# Changing a minibinder against a DUF1127 protein

The starting design was a 76-residue helical minibinder that lay with its second and third helices against a DUF1127 domain-containing protein from an unclassified Methylobacterium.

Target: MRAGLSRAAMNRRVLHRLSTLSERELKDIGLTPQDVADAAVPGPRDATDLLIGRRDERRRARGAGRWPSV

Starting binder: SALREAREAAQREIDRVLANQPELRESHKSELRRYAEKVAASSAEASSPEDRESDEKLFRFLLTQLIEQAEEEAAQ

The two are predicted to dock like this:
Amino acid sequence: MRAGLSRAAMNRRVLHRLSTLSERELKDIGLTPQDVADAAVPGPRDATDLLIGRRDERRRARGAGRWPSV
Amino acid sequence: SALREAREAAQREIDRVLANQPELRESHKSELRRYAEKVAASSAEASSPEDRESDEKLFRFLLTQLIEQAEEEAAQ
């Protein structure tokens, strides 16, 4: 039995493909070029989890609990 | 309950996709399910159609990358 899909290989593919998208295309999936750059930095955190987490953080900051000040 | 419904819908879609992908192995299926659960949790908290559409697009993007990775591995 093969070890199967490497998360590192999948994350590398995801980051590579995201780097080919325009800023508008990234926005359509809730990402920014900064998110992609941050996820590409080597570290202990899974890159795809970081990307999803950044989307969630922005959504919460924007969402139903909106504060009255800007 | 909205979270449960979103997770169940994602699982049904994954099951359909996996049935059509004979090259996927259990580790690929496990990763796809992991991504689906994370995006479904985000969708259950989404309050706008734009956020839900964005979640769907992200999931399709991740699915595409996983399928292409599996095809690439099978071709080697």

The binder's Tyr35, Leu58, Phe61, Leu62 and Leu66 rested on a largely nonpolar target surface that included Met10, Val14, Leu18 and Ile29. Around it, acidic binder residues paired with target arginines, and the binder's Arg34 and Lys38 with target aspartates. All structures and binding effects here are model predictions, and experiments might show something different.

Changes always refer to the binder, and each variant was compared with its parent, the best design up to then.

## Phe61 to Gln and Gln65 to Tyr

The modelled interface deteriorated sharply, and the binder could not be placed reliably. In helix 3, Phe61 had covered target Arg17 and Leu18, while Gln65 lay against target Met10, Arg13, Val14 and Arg17. Removing one ring may have cost nonpolar packing, and adding another may have caused crowding.

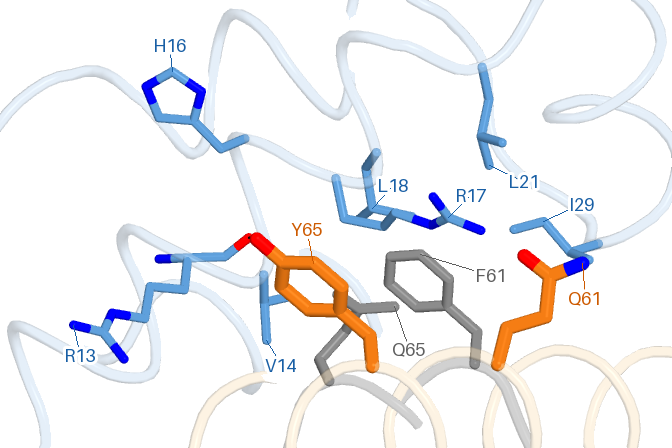
Phe61 to Gln and Gln65 to Tyr near target Val14, Arg17 and Leu18, with old side chains gray, new ones orange and target residues blue. Throughout, dashed lines are the polar contacts of just the one model drawn; only those that persist from model to model count as bonds in the text.

## Gln65 to Ala and Leu66 to Val

This variant ranked better and became the parent. Ala65 retained only target Arg13, and Val66 kept target Met10 but released Leu5. Meanwhile, the binder's Phe61 reached target Leu21 and its Gln69 reached Met10. The smaller side chains perhaps let helix 3 settle more comfortably.

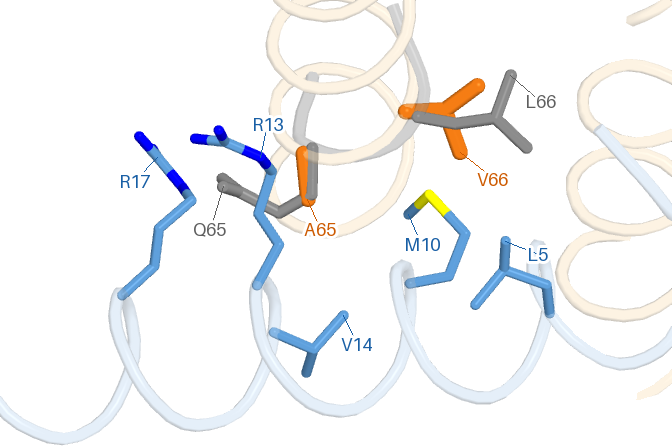
Gln65 to Ala and Leu66 to Val beside target Leu5, Met10 and Arg13.

## Ala65 to Lys and Glu72 to Lys

Computed binding fell steeply. Lys65 added packing on target Val14 and Arg17, but brought a positive charge close to that arginine. Lys72 replaced a salt bridge to target Arg13 with another pairing of like charges, so repulsion was a likely cause.

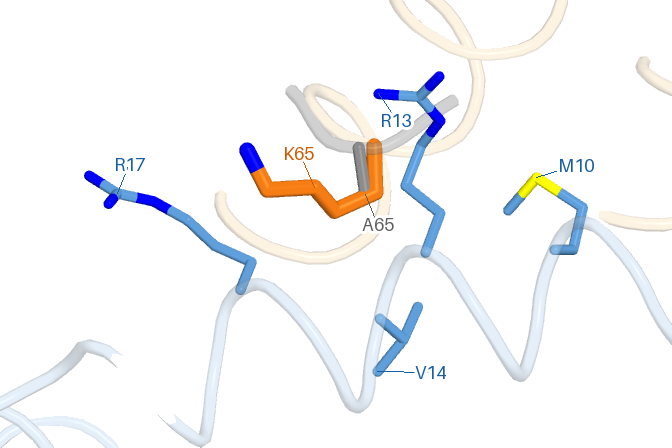
Ala65 to Lys near target Arg13, Val14 and Arg17.

## Lys38 to Asn, Ser54 to Glu and Asp55 to Glu

Together these ranked far worse. In helix 2, Asn38 lost the salt bridge to target Asp49 and only grazed Ile52. In helix 3, Glu54 traded hydrogen bonds with target Asp28 and Arg55 for a salt bridge to Arg62, while Glu55 kept its bridges to target Arg55 and Arg59. The new charge pair apparently could not offset the losses.

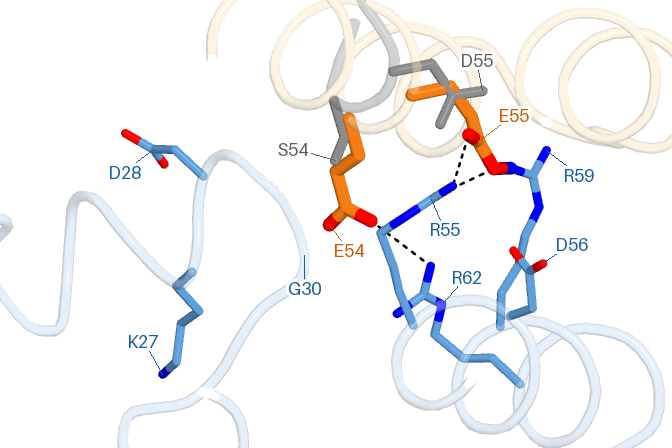
Ser54 to Glu and Asp55 to Glu among target Asp28, Arg55, Arg59 and Arg62.

## Arg34 to His and Tyr35 to Arg

The modelled interface became much poorer. His34 made no lasting contact, giving up the salt bridge to target Asp46. Arg35 hydrogen-bonded to target Asn11 and Thr48, but no longer covered Met10, whose nonpolar side chain probably suited an aromatic ring better.

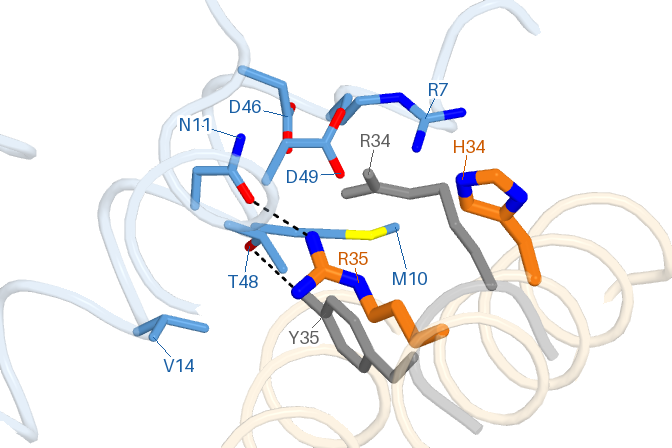
Arg34 to His and Tyr35 to Arg near target Met10, Asn11, Asp46 and Thr48.

## Lys38 to Phe and Glu72 to Asp

Computed binding went up, and both changes were carried forward. Phe38 surrendered the salt bridge to target Asp49 but spread across Thr48, Asp49 and Ile52. The shorter Asp72 still paired with target Arg13. Broader packing by the ring could explain the gain, although neither change was tested alone.

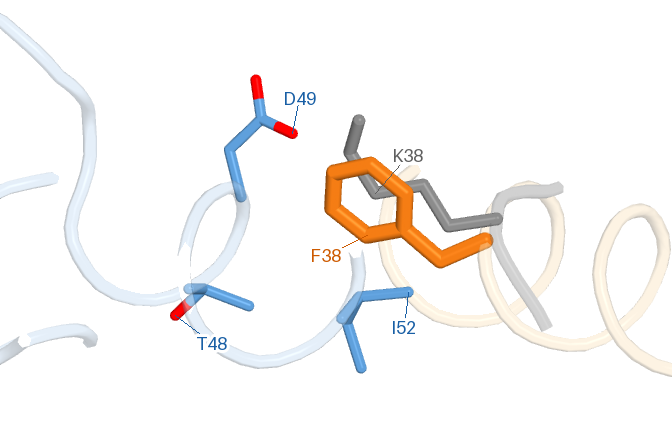
Lys38 to Phe against target Thr48, Asp49 and Ile52.

## Ser54 to Val and Asp72 to Asn

The variant ranked well below its parent. Val54 touched target Ile29 but, lacking a hydroxyl, lost the hydrogen bonds to the target's Asp28 backbone and Arg55. Neutral Asn72 merely brushed target Arg13. Both changes removed polar interactions that may have anchored helix 3.

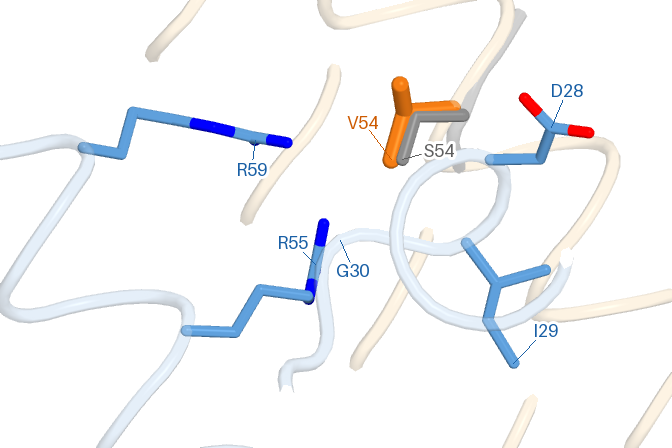
Ser54 to Val beside target Asp28, Ile29 and Arg55.

## Arg34 to Trp and Val66 to Asn

Predicted binding dropped heavily. Trp34 lay against target Ile52, abandoning Arg7 and the salt bridge to Asp46. Asn66 still met target Met10, now with a polar amide, and the binder's Tyr35 lost that methionine. Both the missing charge pair and poorer nonpolar cover may have contributed.

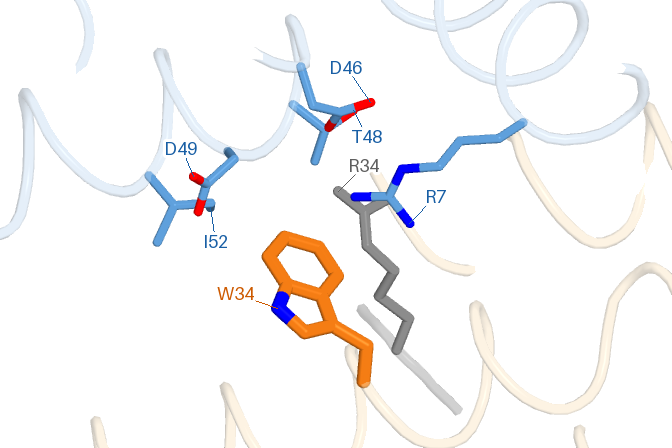
Arg34 to Trp near target Arg7, Asp46 and Ile52.

## Glu31 to Gln and Leu58 to Trp

A large deterioration of the modelled interface followed. Gln31 shifted from target Arg7 and Met10 to Leu5, losing its salt bridge. Trp58 kept target Ile29 and Arg55 and added Leu31, Leu51 and Ile52. Despite this wider reach, the ring may have been too bulky, since the binder's Phe38 came away from target Thr48.

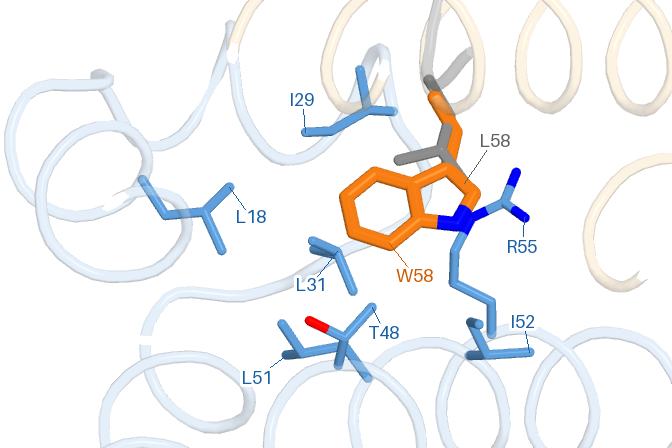
Leu58 to Trp among target Ile29, Leu31, Leu51, Ile52 and Arg55.

## Arg7 to Leu, Glu31 to Ile and Ala41 to Arg

The modelled interface improved, making this variant the parent. Binder positions 7 and 41 had no stable target contact before or after. Ile31 gave up the salt bridge to target Arg7 and nestled against Leu5 and Met10. Nearby, the binder's Glu23 gained target Ala3, while Leu24 and Ser27 gained Gly4. A nonpolar residue at 31 plausibly helped seat the target's N-terminal stretch, though its effect was not isolated.

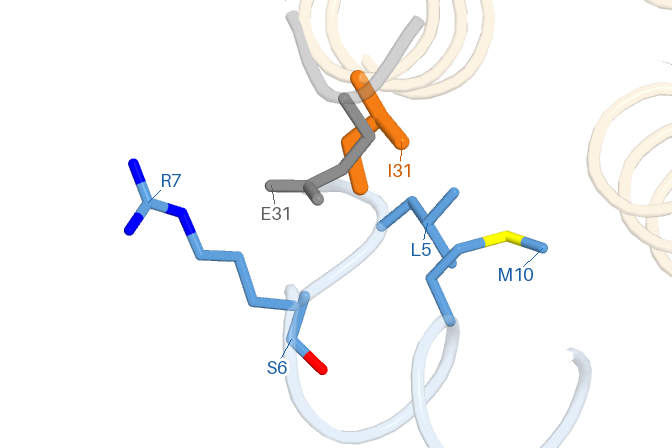
Glu31 to Ile beside target Leu5, Arg7 and Met10.

## Asn20 to Asp and Ala65 to Leu

Computed binding went down. Position 20, in a loop, stayed clear of the target. Leu65 pressed on target Arg13, Val14 and Arg17, which alanine had only skimmed, while the contacts with target Ala3 and Gly4 disappeared. The extra bulk may have disturbed the fit.

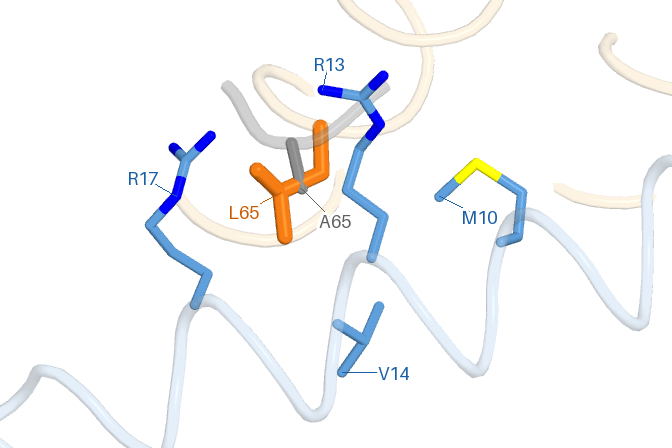
Ala65 to Leu against target Arg13, Val14 and Arg17.

## Ser42 to Gln, Leu58 to Ala and Glu73 to Leu

This combination ranked much worse. Gln42, in helix 2, exchanged a hydrogen bond to target Asp56 for bonds to Arg55 and the Ile52 backbone. Ala58 kept target Ile29 but lost Arg55, possibly leaving a gap. Position 73 remained out of contact.

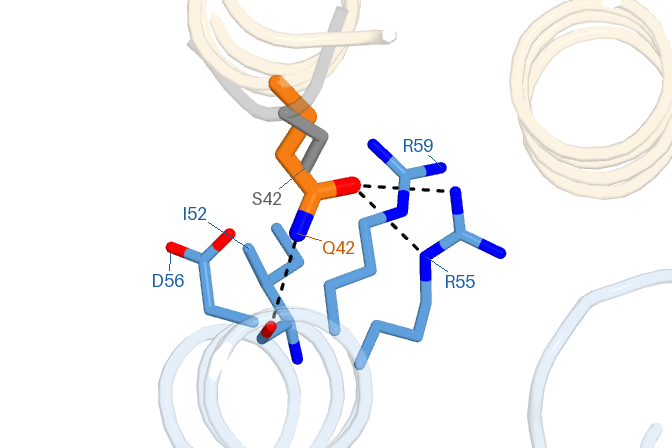
Ser42 to Gln near target Ile52, Arg55, Asp56 and Arg59.

## Ala65 to Val, Asp72 to Glu and Glu73 to Lys

Predicted binding declined greatly, and the binder shifted. Val65 moved from the helix bearing target Arg13 to Ile29 and Arg55, Glu72 paired with target Arg59 instead of Arg13, and Lys73 made no lasting contact. Glu72 had been compatible with the earlier placement, so the branched valine or the charge reversal at 73 seemed likelier causes.

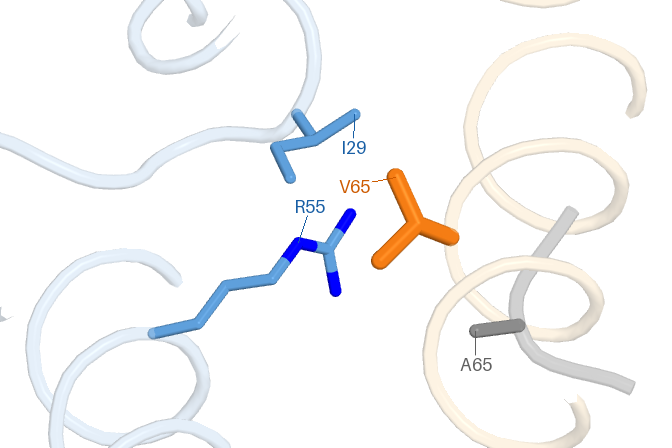
Ala65 to Val with target Ile29 and Arg55, the old binder overlaid on the new pose.

## Leu58 to Val, Asp72 to Pro and Glu73 to Leu

The variant ranked far worse, with no dependable binding arrangement. Valine shortened the side chain that had lain on target Ile29 and Arg55, while Glu73 had held no contact to lose. Proline removed the charge facing target Arg13 and may also have distorted the end of helix 3.

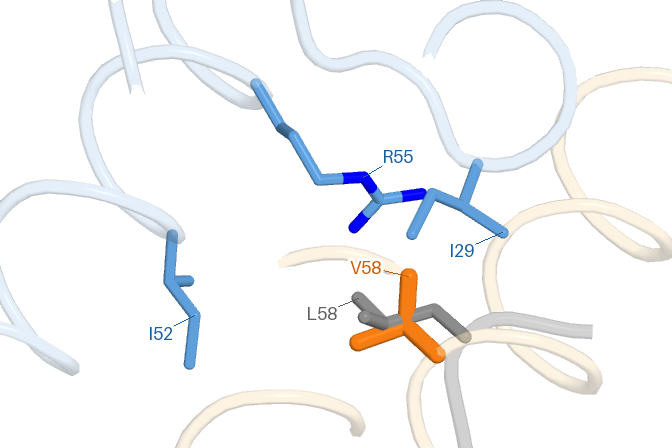
Leu58 to Val near target Ile29, Ile52 and Arg55.

## Ala65 to Asp and Glu68 to Tyr

The modelled interface deteriorated severely, leaving the binder's placement uncertain. Glu68 had formed salt bridges with target Arg13 and Arg17, which tyrosine could not reproduce. Asp65 offered a nearby negative charge, but probably at a site too close to the target's nonpolar Met10 and Val14.

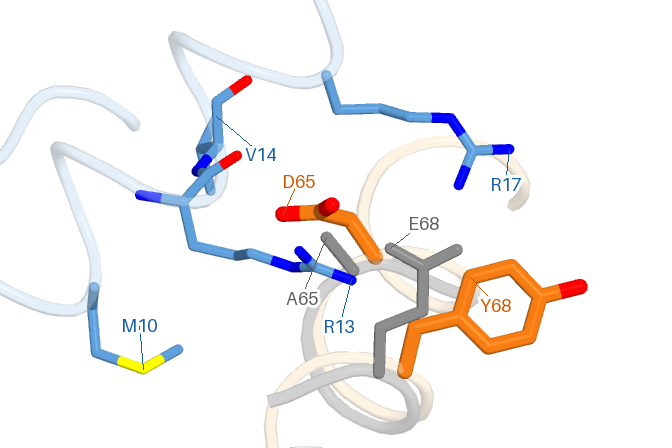
Ala65 to Asp and Glu68 to Tyr near target Met10, Arg13, Val14 and Arg17.

## Gln69 to Asp and Glu73 to Tyr

Computed binding was much lower, in a different pose. Gln69 had touched target Leu5 and Met10 and hydrogen-bonded to Arg13, whereas Asp69 paired with target Arg62. Position 73 again stayed out of contact. The short, charged aspartate was perhaps unable to serve both nonpolar and polar partners.

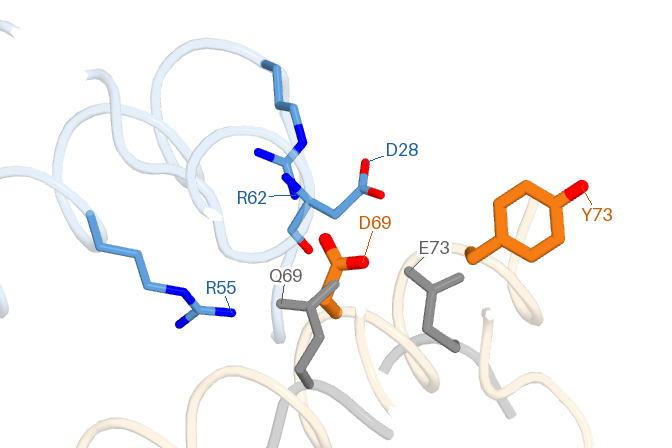
Gln69 to Asp and Glu73 to Tyr with target Asp28, Arg55 and Arg62, the old binder overlaid on the new pose.

## Glu23 to Ala, Tyr35 to Asp and Gln69 to Tyr

These changes ranked far below the parent, and the binder docked differently. Ala23 lost target Ala3, Asp35 left target Met10 and Thr48 for a salt bridge with Arg17, and Tyr69 lay on target Asp28. Disrupting the packing around target Met10 from both helices probably undermined the original arrangement.

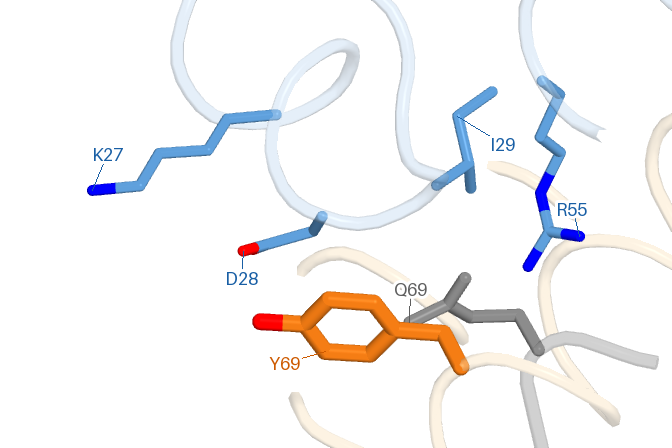
Gln69 to Tyr with target Lys27, Asp28, Ile29 and Arg55, the old binder overlaid on the new pose.

## What this target wants from a binder

The best design carried Arg7 to Leu, Glu31 to Ile, Lys38 to Phe, Ala41 to Arg, Gln65 to Ala, Leu66 to Val and Glu72 to Asp. It ranked far better than the start, with a confidently predicted interface.

Final binder: SALREALEAAQREIDRVLANQPELRESHKSILRRYAEFVARSSAEASSPEDRESDEKLFRFLLTAVIEQAEDEAAQ

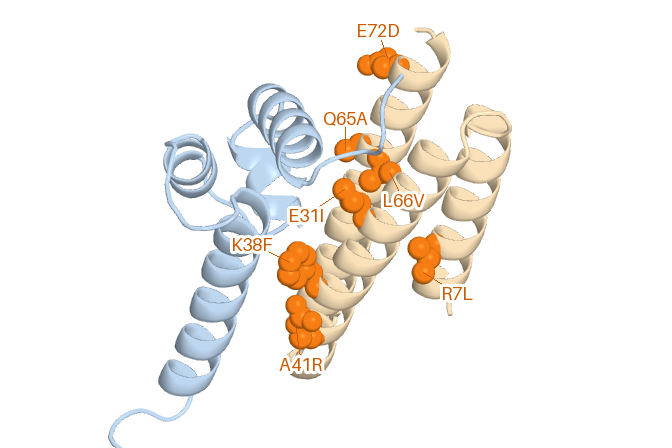
The final complex, with the target pale blue, the binder pale orange and side chains that differ from the start as orange spheres.

Because changes always came in groups, preferences at single positions remain inferences. The predictions favored a nonpolar center: binder Ile31, Tyr35 and Val66 around target Met10, Phe38 on target Thr48 and Ile52, Leu58 on target Ile29, Phe61 on target Leu18 and Leu21, and Leu62 on target Val14. Size appeared to matter too, with alanine preferred at 65 and leucine at 58.

Around that center, they favored acidic binder residues at 68 and 72 facing target Arg13, and at 51 and 55 facing target Arg59. The binder's Ser42, Ser54 and Gln69 supplied hydrogen bonds, and its Arg34 paired with target Asp46.

The predictions argued against positive charges beside target Arg13 and Arg17, bulk at binder position 65, polar replacements for the aromatic residues at 35 and 61, and trading the hydrogen bonds of Ser54 for packing or a salt bridge.